Engineer: The target is fluorescence recovery protein from Pseudanabaena: MQVMNAGWTQVEEEVARKAFDIAYKREINALIDSVRSKASCLNEIEDMWHLHDFLSVKRHEVDGRYDYNLPMLVFVFAGLIKDGWITVNELEGLNSDKIAKIMALSYM

The starting design is a 94-residue minibinder: SELDFERAIYESMRELRERAVRAVDEAKKLPKEKQREYLRKAGERIFEEVVKSLMAKVAKVKNPSPRVEKYLKAIKEKMKERLEYYLVGGLWIQ

Modelled complex:
Amino acid sequence: MQVMNAGWTQVEEEVARKAFDIAYKREINALIDSVRSKASCLNEIEDMWHLHDFLSVKRHEVDGRYDYNLPMLVFVFAGLIKDGWITVNELEGLNSDKIAKIMALSYM
Amino acid sequence: SELDFERAIYESMRELRERAVRAVDEAKKLPKEKQREYLRKAGERIFEEVVKSLMAKVAKVKNPSPRVEKYLKAIKEKMKERLEYYLVGGLWIQ
Repeated sequence: MQVMNAGWTQVEEEVARKAFDIAYKREINALIDSVRSKASCLNEIEDMWHLHDFLSVKRHEVDGRYDYNLPMLVFVFAGLIKDGWITVNELEGLNSDKIAKIMALSYM
Repeated sequence: SELDFERAIYESMRELRERAVRAVDEAKKLPKEKQREYLRKAGERIFEEVVKSLMAKVAKVKNPSPRVEKYLKAIKEKMKERLEYYLVGGLWIQ
């Protein structure tokens, strides 16, 4: 007997949480590296304001992407696969219907 | 304040998503051949209304300069991309 939460089993939620958290860590680490690189090239005060604007856009991008809301996870994982933060192998354990939807969205 | 500016952007992104999800739910109640046009019109209205509301809030907090205008243009492009993703993707996978 499988208990479903918004169409997700407990096993699927465990897979999803792990993949979500590792994708977030990977993207944040890449962002930190990007900031270090940009900071090494600052020459004028205007470069500082452009760095601030870059970070603000990235914050809204990340906040919009990483929404752990079960109905939205198919969209989240599709975007993460498209951008290379996870692979479909890291979603192993989700039912085939979810994997098919995620892969279809990732090719949009 | 600067916090109010960033909060307004965050809230607008959330509103856009929530309205897109509801629009997809409403579209599904229509005959299949009418769903795409319904979402096209809904998407245009959602984008216009959310952007108008955001611009009004931003004008109270931050005076536009060329830098701020370029930044706001980037934000609006992200909003448009996300809206289309939710509307088109939502209909396609349902």

Where do they meet?

Analyst: Binder helices 1 and 3 lie against a mostly helical site. The target offers a polar stretch including D53, S56, H60, E61 and D63, a loop carrying D67, and a hydrophobic patch around M72, F75, L105 and M108. All structures and binding effects described here are computed predictions rather than measurements. Each variant changes the binder and is compared with the incumbent, the best design so far.

Engineer: Label the R67A variant as gain, loss or neutral for binding.

Analyst: A predicted loss. Binder R67, on helix 3, rests against target W49 and D53 and forms a salt bridge with the latter. Alanine has neither the reach nor the charge, which probably explains the result, though the variant cannot be placed reliably on the target. The starting design remains the incumbent.

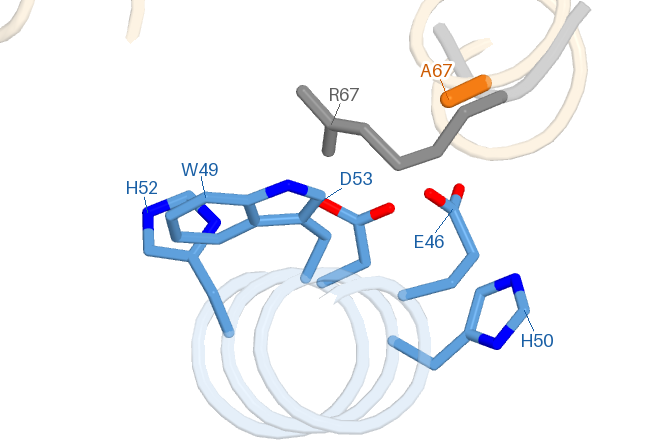
R67A laid onto the earlier pose, with the old side chain gray, the new one orange and target residues, including W49, H52 and D53, blue. Throughout, dashed lines are the polar contacts of just the one model drawn; a bond that most other predictions lack is treated as absent in the text.

Engineer: Does Y10F weaken or strengthen binding?

Analyst: Neither; predicted binding is about steady. On helix 1, either ring lies against target D63, so the tyrosine hydroxyl seems to add little in this setting. The incumbent keeps Y10.

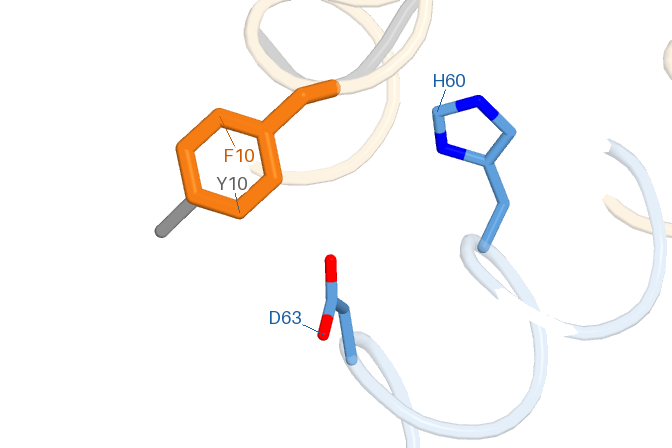
Y10F beside target H60 and D63.

Engineer: What's the verdict on A74L?

Analyst: Neutral, with modelled binding about the same. Neither alanine nor leucine at this helix 3 position keeps in contact with the target, so the extra hydrophobic bulk apparently finds no partner there. Binder Y71 loses its hydrogen bond to target S56 at no evident net cost. The change is not kept.

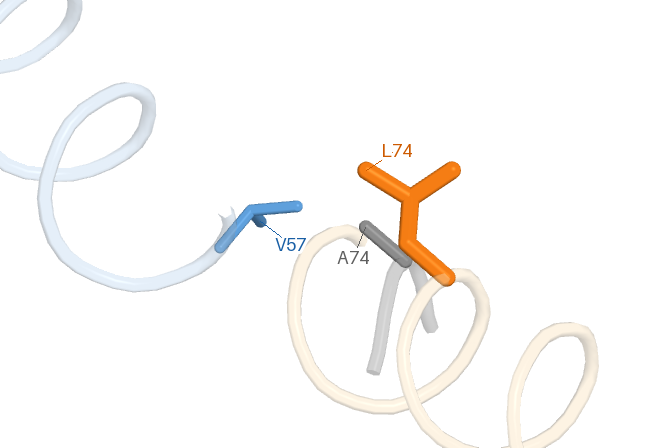
A74L with target V57.

Engineer: Would dropping G89L from the panel mean missing a better binder?

Analyst: No, it is predicted to bind about the same. Binder G89, on helix 3, only grazes target F75, L105 and M108, while leucine settles against F75. Binder K78 gains contact with target V57, and binder Y85 a hydrogen bond to the backbone of target V76. However, binder Y10 and I93 lose target D63 and K101, respectively. These shifts may cancel out, and G89 stays.

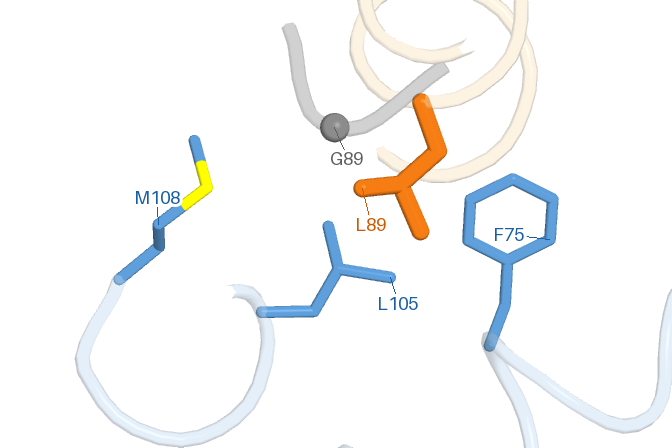
G89L among target F75, L105 and M108.

Engineer: Does R17F leave binding intact?

Analyst: Yes, and it improves predicted binding. Binder R17, on helix 1, forms a salt bridge with target D67 and touches M72. Phenylalanine gives up the bridge but lies against target P71, M72 and F75, a nonpolar surface that probably suits a ring better than a charged group. Target D67 finds new partners, a salt bridge from binder R14 and a hydrogen bond from binder Y10, which leaves target D63. Binder E6 and Y71 lose their hydrogen bonds to target S56. This variant becomes the incumbent.

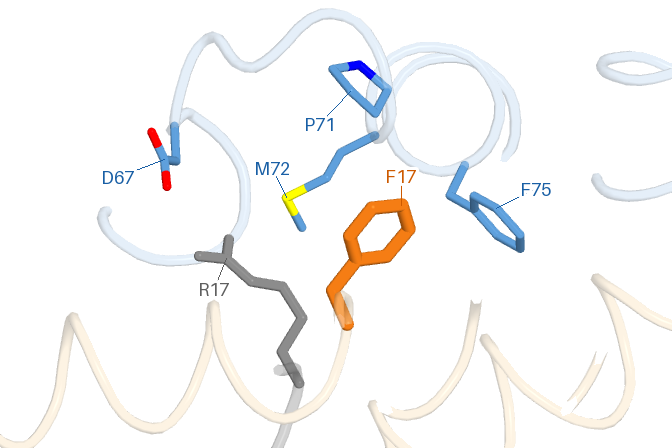
R17F with target D67, P71, M72 and F75.

Engineer: Evaluate E6L together with R14K against the incumbent.

Analyst: The pair is expected to underperform it by a wide margin. Both positions are on helix 1, where binder E6 hydrogen-bonds to target H60 and binder R14 pairs with target D67. In the variant the binder sits differently: its L6 meets target F75, K101 and L105, and its K14 lands near the like charge of target K82. The leucine may favor the hydrophobic patch over the original placement, but the effects of the two changes cannot be separated. Neither is kept.

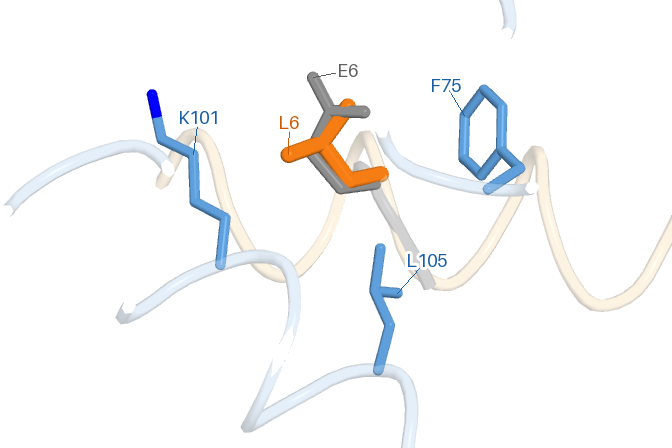
E6L with target F75, K101 and L105, the old binder laid onto the new pose.

Engineer: Is Y10K with F17R a gain, a loss or neutral?

Analyst: A loss, by the predictions. Binder Y10 touches and hydrogen-bonds to target D67, whereas lysine only brushes target H60. Arginine at binder position 17 regains the bridge to target D67 and keeps M72, but gives up P71 and F75, and binder R14 loses its own bridge. Poorer cover of the hydrophobic patch is a plausible cause, though either change could contribute. The incumbent stands.

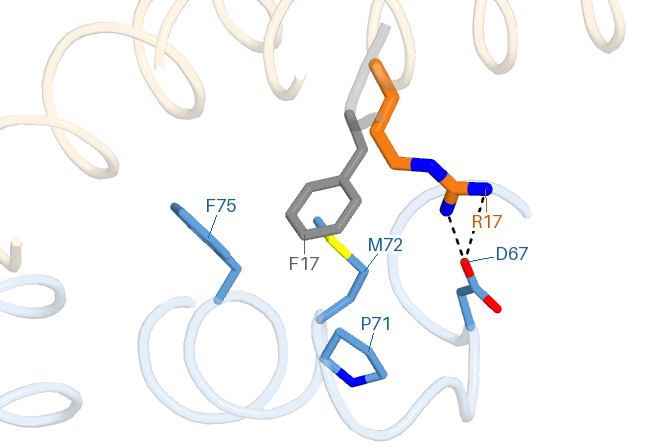
F17R beside target D67, P71, M72 and F75.

Engineer: Does Y86M weaken or strengthen binding?

Analyst: It sharply weakens predicted binding. Binder Y86, on helix 3, leans on target F75, and with methionine there is no dependable arrangement of the complex to inspect. Methionine is hydrophobic too, which suggests that the shape or rigidity of the ring matters. Y86 stays.

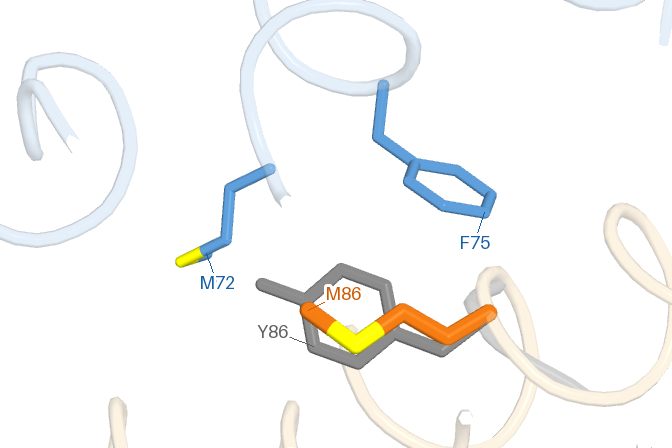
Y86M with target M72 and F75.

Engineer: What's the verdict on Y85K?

Analyst: Unfavorable, with far weaker modelled binding. Binder Y85, also on helix 3, both rests on target F75 and hydrogen-bonds to its backbone. Lysine removes the ring and brings a charge toward a nonpolar surface. That is a likely explanation only, as the variant's placement is uncertain. The incumbent is unchanged.

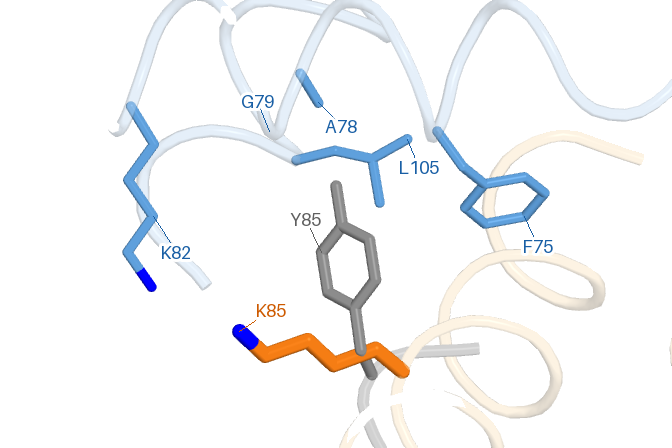
Y85K with target F75, A78, G79, K82 and L105.

Engineer: Would leaving out Y85R mean missing a better binder?

Analyst: No, drop it; predicted binding declines steeply. Again the binder finds no trustworthy placement. Arginine has a flat end and can donate hydrogen bonds, yet it apparently replaces tyrosine against target F75 no better than lysine does. Both results point to a preference for an uncharged ring, and Y85 stays.

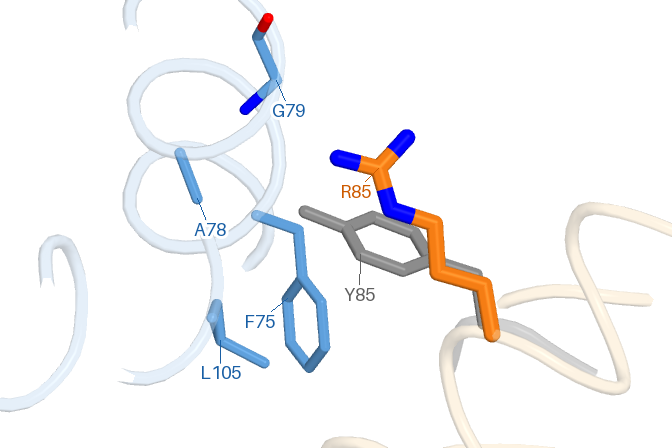
Y85R laid onto the earlier pose, with target F75, A78, G79 and L105.

Engineer: Does R67K leave binding intact?

Analyst: No, it is predicted to impair binding. In this incumbent, binder R67 lies against target H52 and hydrogen-bonds to it. Lysine instead forms a salt bridge with target D53, so positive charge alone seems insufficient, and arginine's broader hydrogen-bonding group may matter. Farther along helix 3, binder Y85 gains target M108 but loses its bond to the backbone of target F75. R67 is retained.

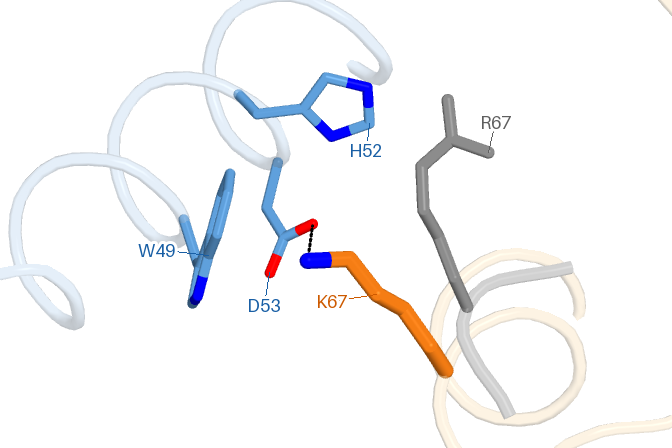
R67K with target W49, H52 and D53.

Engineer: How does G90Q compare with the incumbent?

Analyst: It probably underperforms it. Binder G90, on helix 3, scarcely reaches target F75, and glutamine makes fuller contact. But binder F17 then loses target F75 and meets N69, while binder Y85 moves its hydrogen bond from the backbone of target F75 to that of L105. Binder R82 also loses its bond to the backbone of target E61. The added side chain may crowd out better partners, so G90 stays.

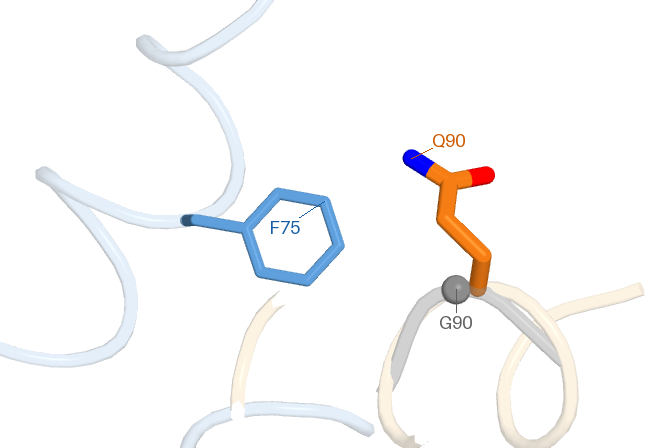
G90Q beside target F75.

Engineer: Label M13P as gain, loss or neutral.

Analyst: A large predicted gain. Binder M13, on helix 1, has no lasting target contact, while proline sits against target G64. Binder R14 adds contacts with target N69 and M72, binder Y10 moves from target D67 to D63, and binder Y71 loses a hydrogen bond to target H60. Proline usually strains a helix, but here its compact ring may fit where the target's glycine leaves room, or it may reshape the helix. The contacts alone don't explain the size of the gain. The new incumbent carries M13P and R17F.

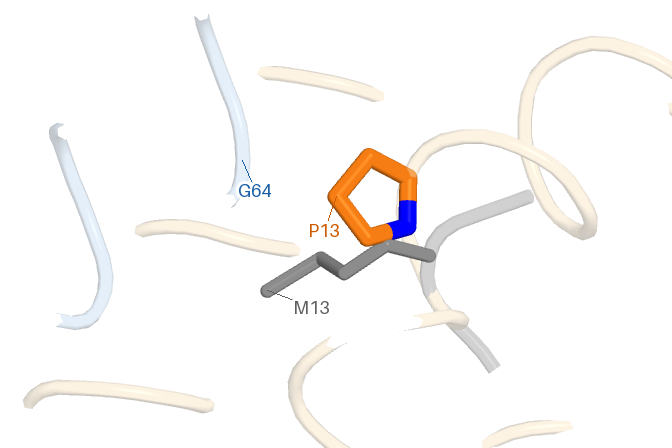
M13P beside target G64.

Engineer: On this incumbent, does Y10K with F17R weaken or strengthen binding?

Analyst: It greatly weakens computed binding. The changes remove the binder's Y10 ring from target D63 and its F17 ring from target P71, M72 and F75, and the resulting complex is too uncertain to assign new contacts. Binder P13 evidently does not make up for the pair, though each change's share is unknown. Neither is carried forward.

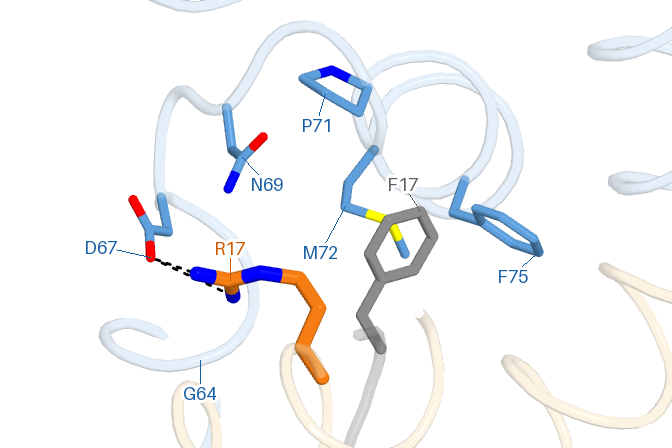
F17R with target G64, D67, N69, P71, M72 and F75.

Engineer: What's the verdict on I93F?

Analyst: Unfavorable, with much weaker binding expected. Binder I93, at the end of helix 3, fits against target F75, K101 and L105. Phenylalanine keeps the latter two but trades F75 for A104. Binder Y85 again shifts its backbone partner from target F75 to L105, and binder R67 loses target W49. The ring may be too bulky for a space that suits a branched side chain. I93 stays.

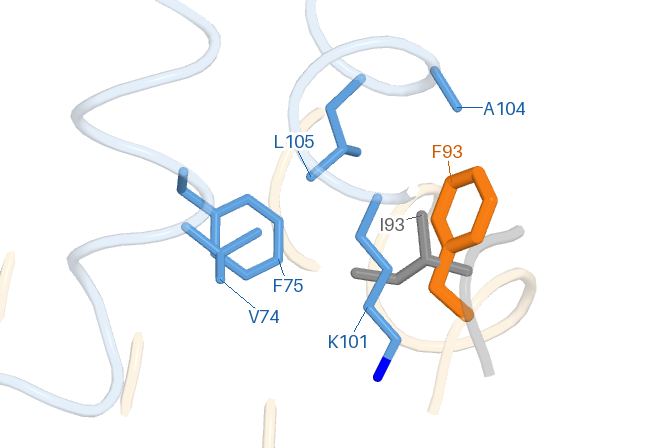
I93F among target V74, F75, K101, A104 and L105.

Engineer: If I drop R67P, do I miss a better binder?

Analyst: No, predicted binding declines. Here binder R67 touches target W49, hydrogen-bonds to its backbone and forms a salt bridge with target D53. Proline holds on to neither residue and may also disturb helix 3. A new salt bridge from binder E6 to target R59, and contact between binder Y85 and target M108, apparently fail to compensate. The incumbent stands.

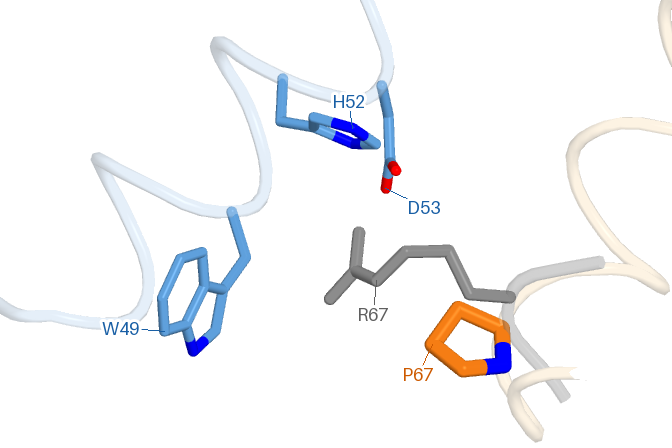
R67P with target W49, H52 and D53.

Engineer: Does R14E leave binding intact?

Analyst: No, it impairs modelled binding. Binder R14 forms a salt bridge with target D67 and lies along N69 and M72. Glutamate puts a negative charge beside that aspartate, probably turning attraction into repulsion. Binder R7 also comes near the like charge of target R59, and binder R67 loses target W49. The change is not kept.

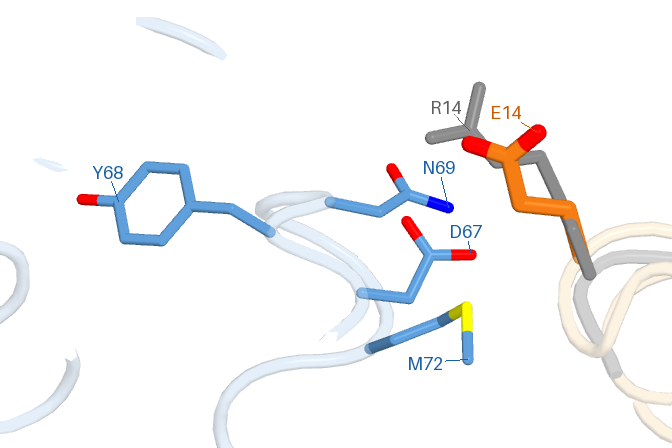
R14E with target D67, Y68, N69 and M72.

Engineer: Evaluate R14K together with W92L against the incumbent.

Analyst: The pair probably outperforms it. On helix 3, binder W92 only skims target A104, whereas the smaller leucine nestles against target A104 and M108. On helix 1, lysine gives up arginine's salt bridge and makes only glancing contact with target D67, N69 and M72. The contacts suggest a better hydrophobic fit at binder position 92, but no variant isolates either change. Both enter the incumbent.

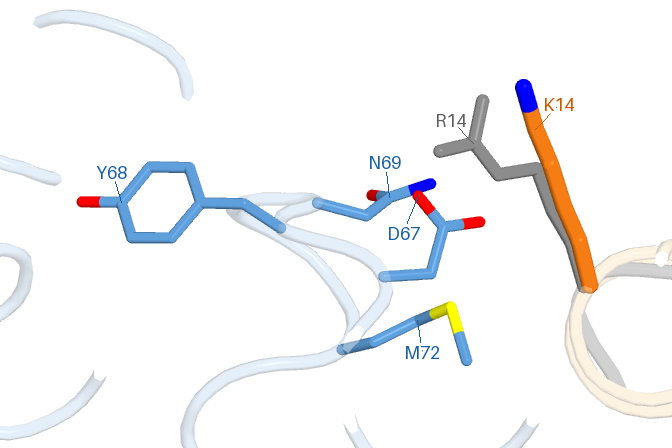
R14K with target D67, Y68, N69 and M72.

Engineer: Which design is best overall?

Analyst: The one carrying M13P, R14K, R17F and W92L, which has a confidently modelled interface and is predicted to bind far better than the start: SELDFERAIYESPKELFERAVRAVDEAKKLPKEKQREYLRKAGERIFEEVVKSLMAKVAKVKNPSPRVEKYLKAIKEKMKERLEYYLVGGLLIQ

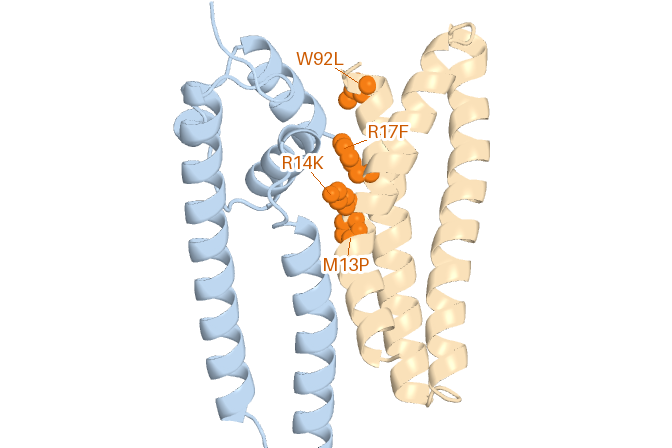
The whole final complex, with the target pale blue, the binder pale orange and the side chains that differ from the start as orange spheres.

Engineer: What does this target want from a binder?

Analyst: The predictions favor well-fitted hydrophobic cover around target F75. On the binder, that means rings at F17, Y85 and Y86 and a branched side chain at I93, with Y85 also hydrogen-bonding to the target backbone. Binder V88 and L92 extend the cover to target M108, although L92 is favored only as part of a pair with K14. More bulk is not automatically useful: leucine at binder position 74 or 89 is neutral, while G90Q and especially I93F fare worse.

Toward the polar stretch, they favor binder P13 against target G64 and binder R67 by target H52 and D53, ahead of alanine, lysine or proline there. Binder position 10 accepts either tyrosine or phenylalanine against target D63, at least in the starting design. Binder I9 and I75 meet target H60, binder Y71 meets target S56 and V57, binder K78 pairs with target E61 and binder R82 touches target G64, but no variant tests those positions.

The predictions argue against a negative charge beside target D67, a positive charge in place of the binder's F17 or Y85, methionine in place of its Y86, and added bulk that displaces the partners of target F75.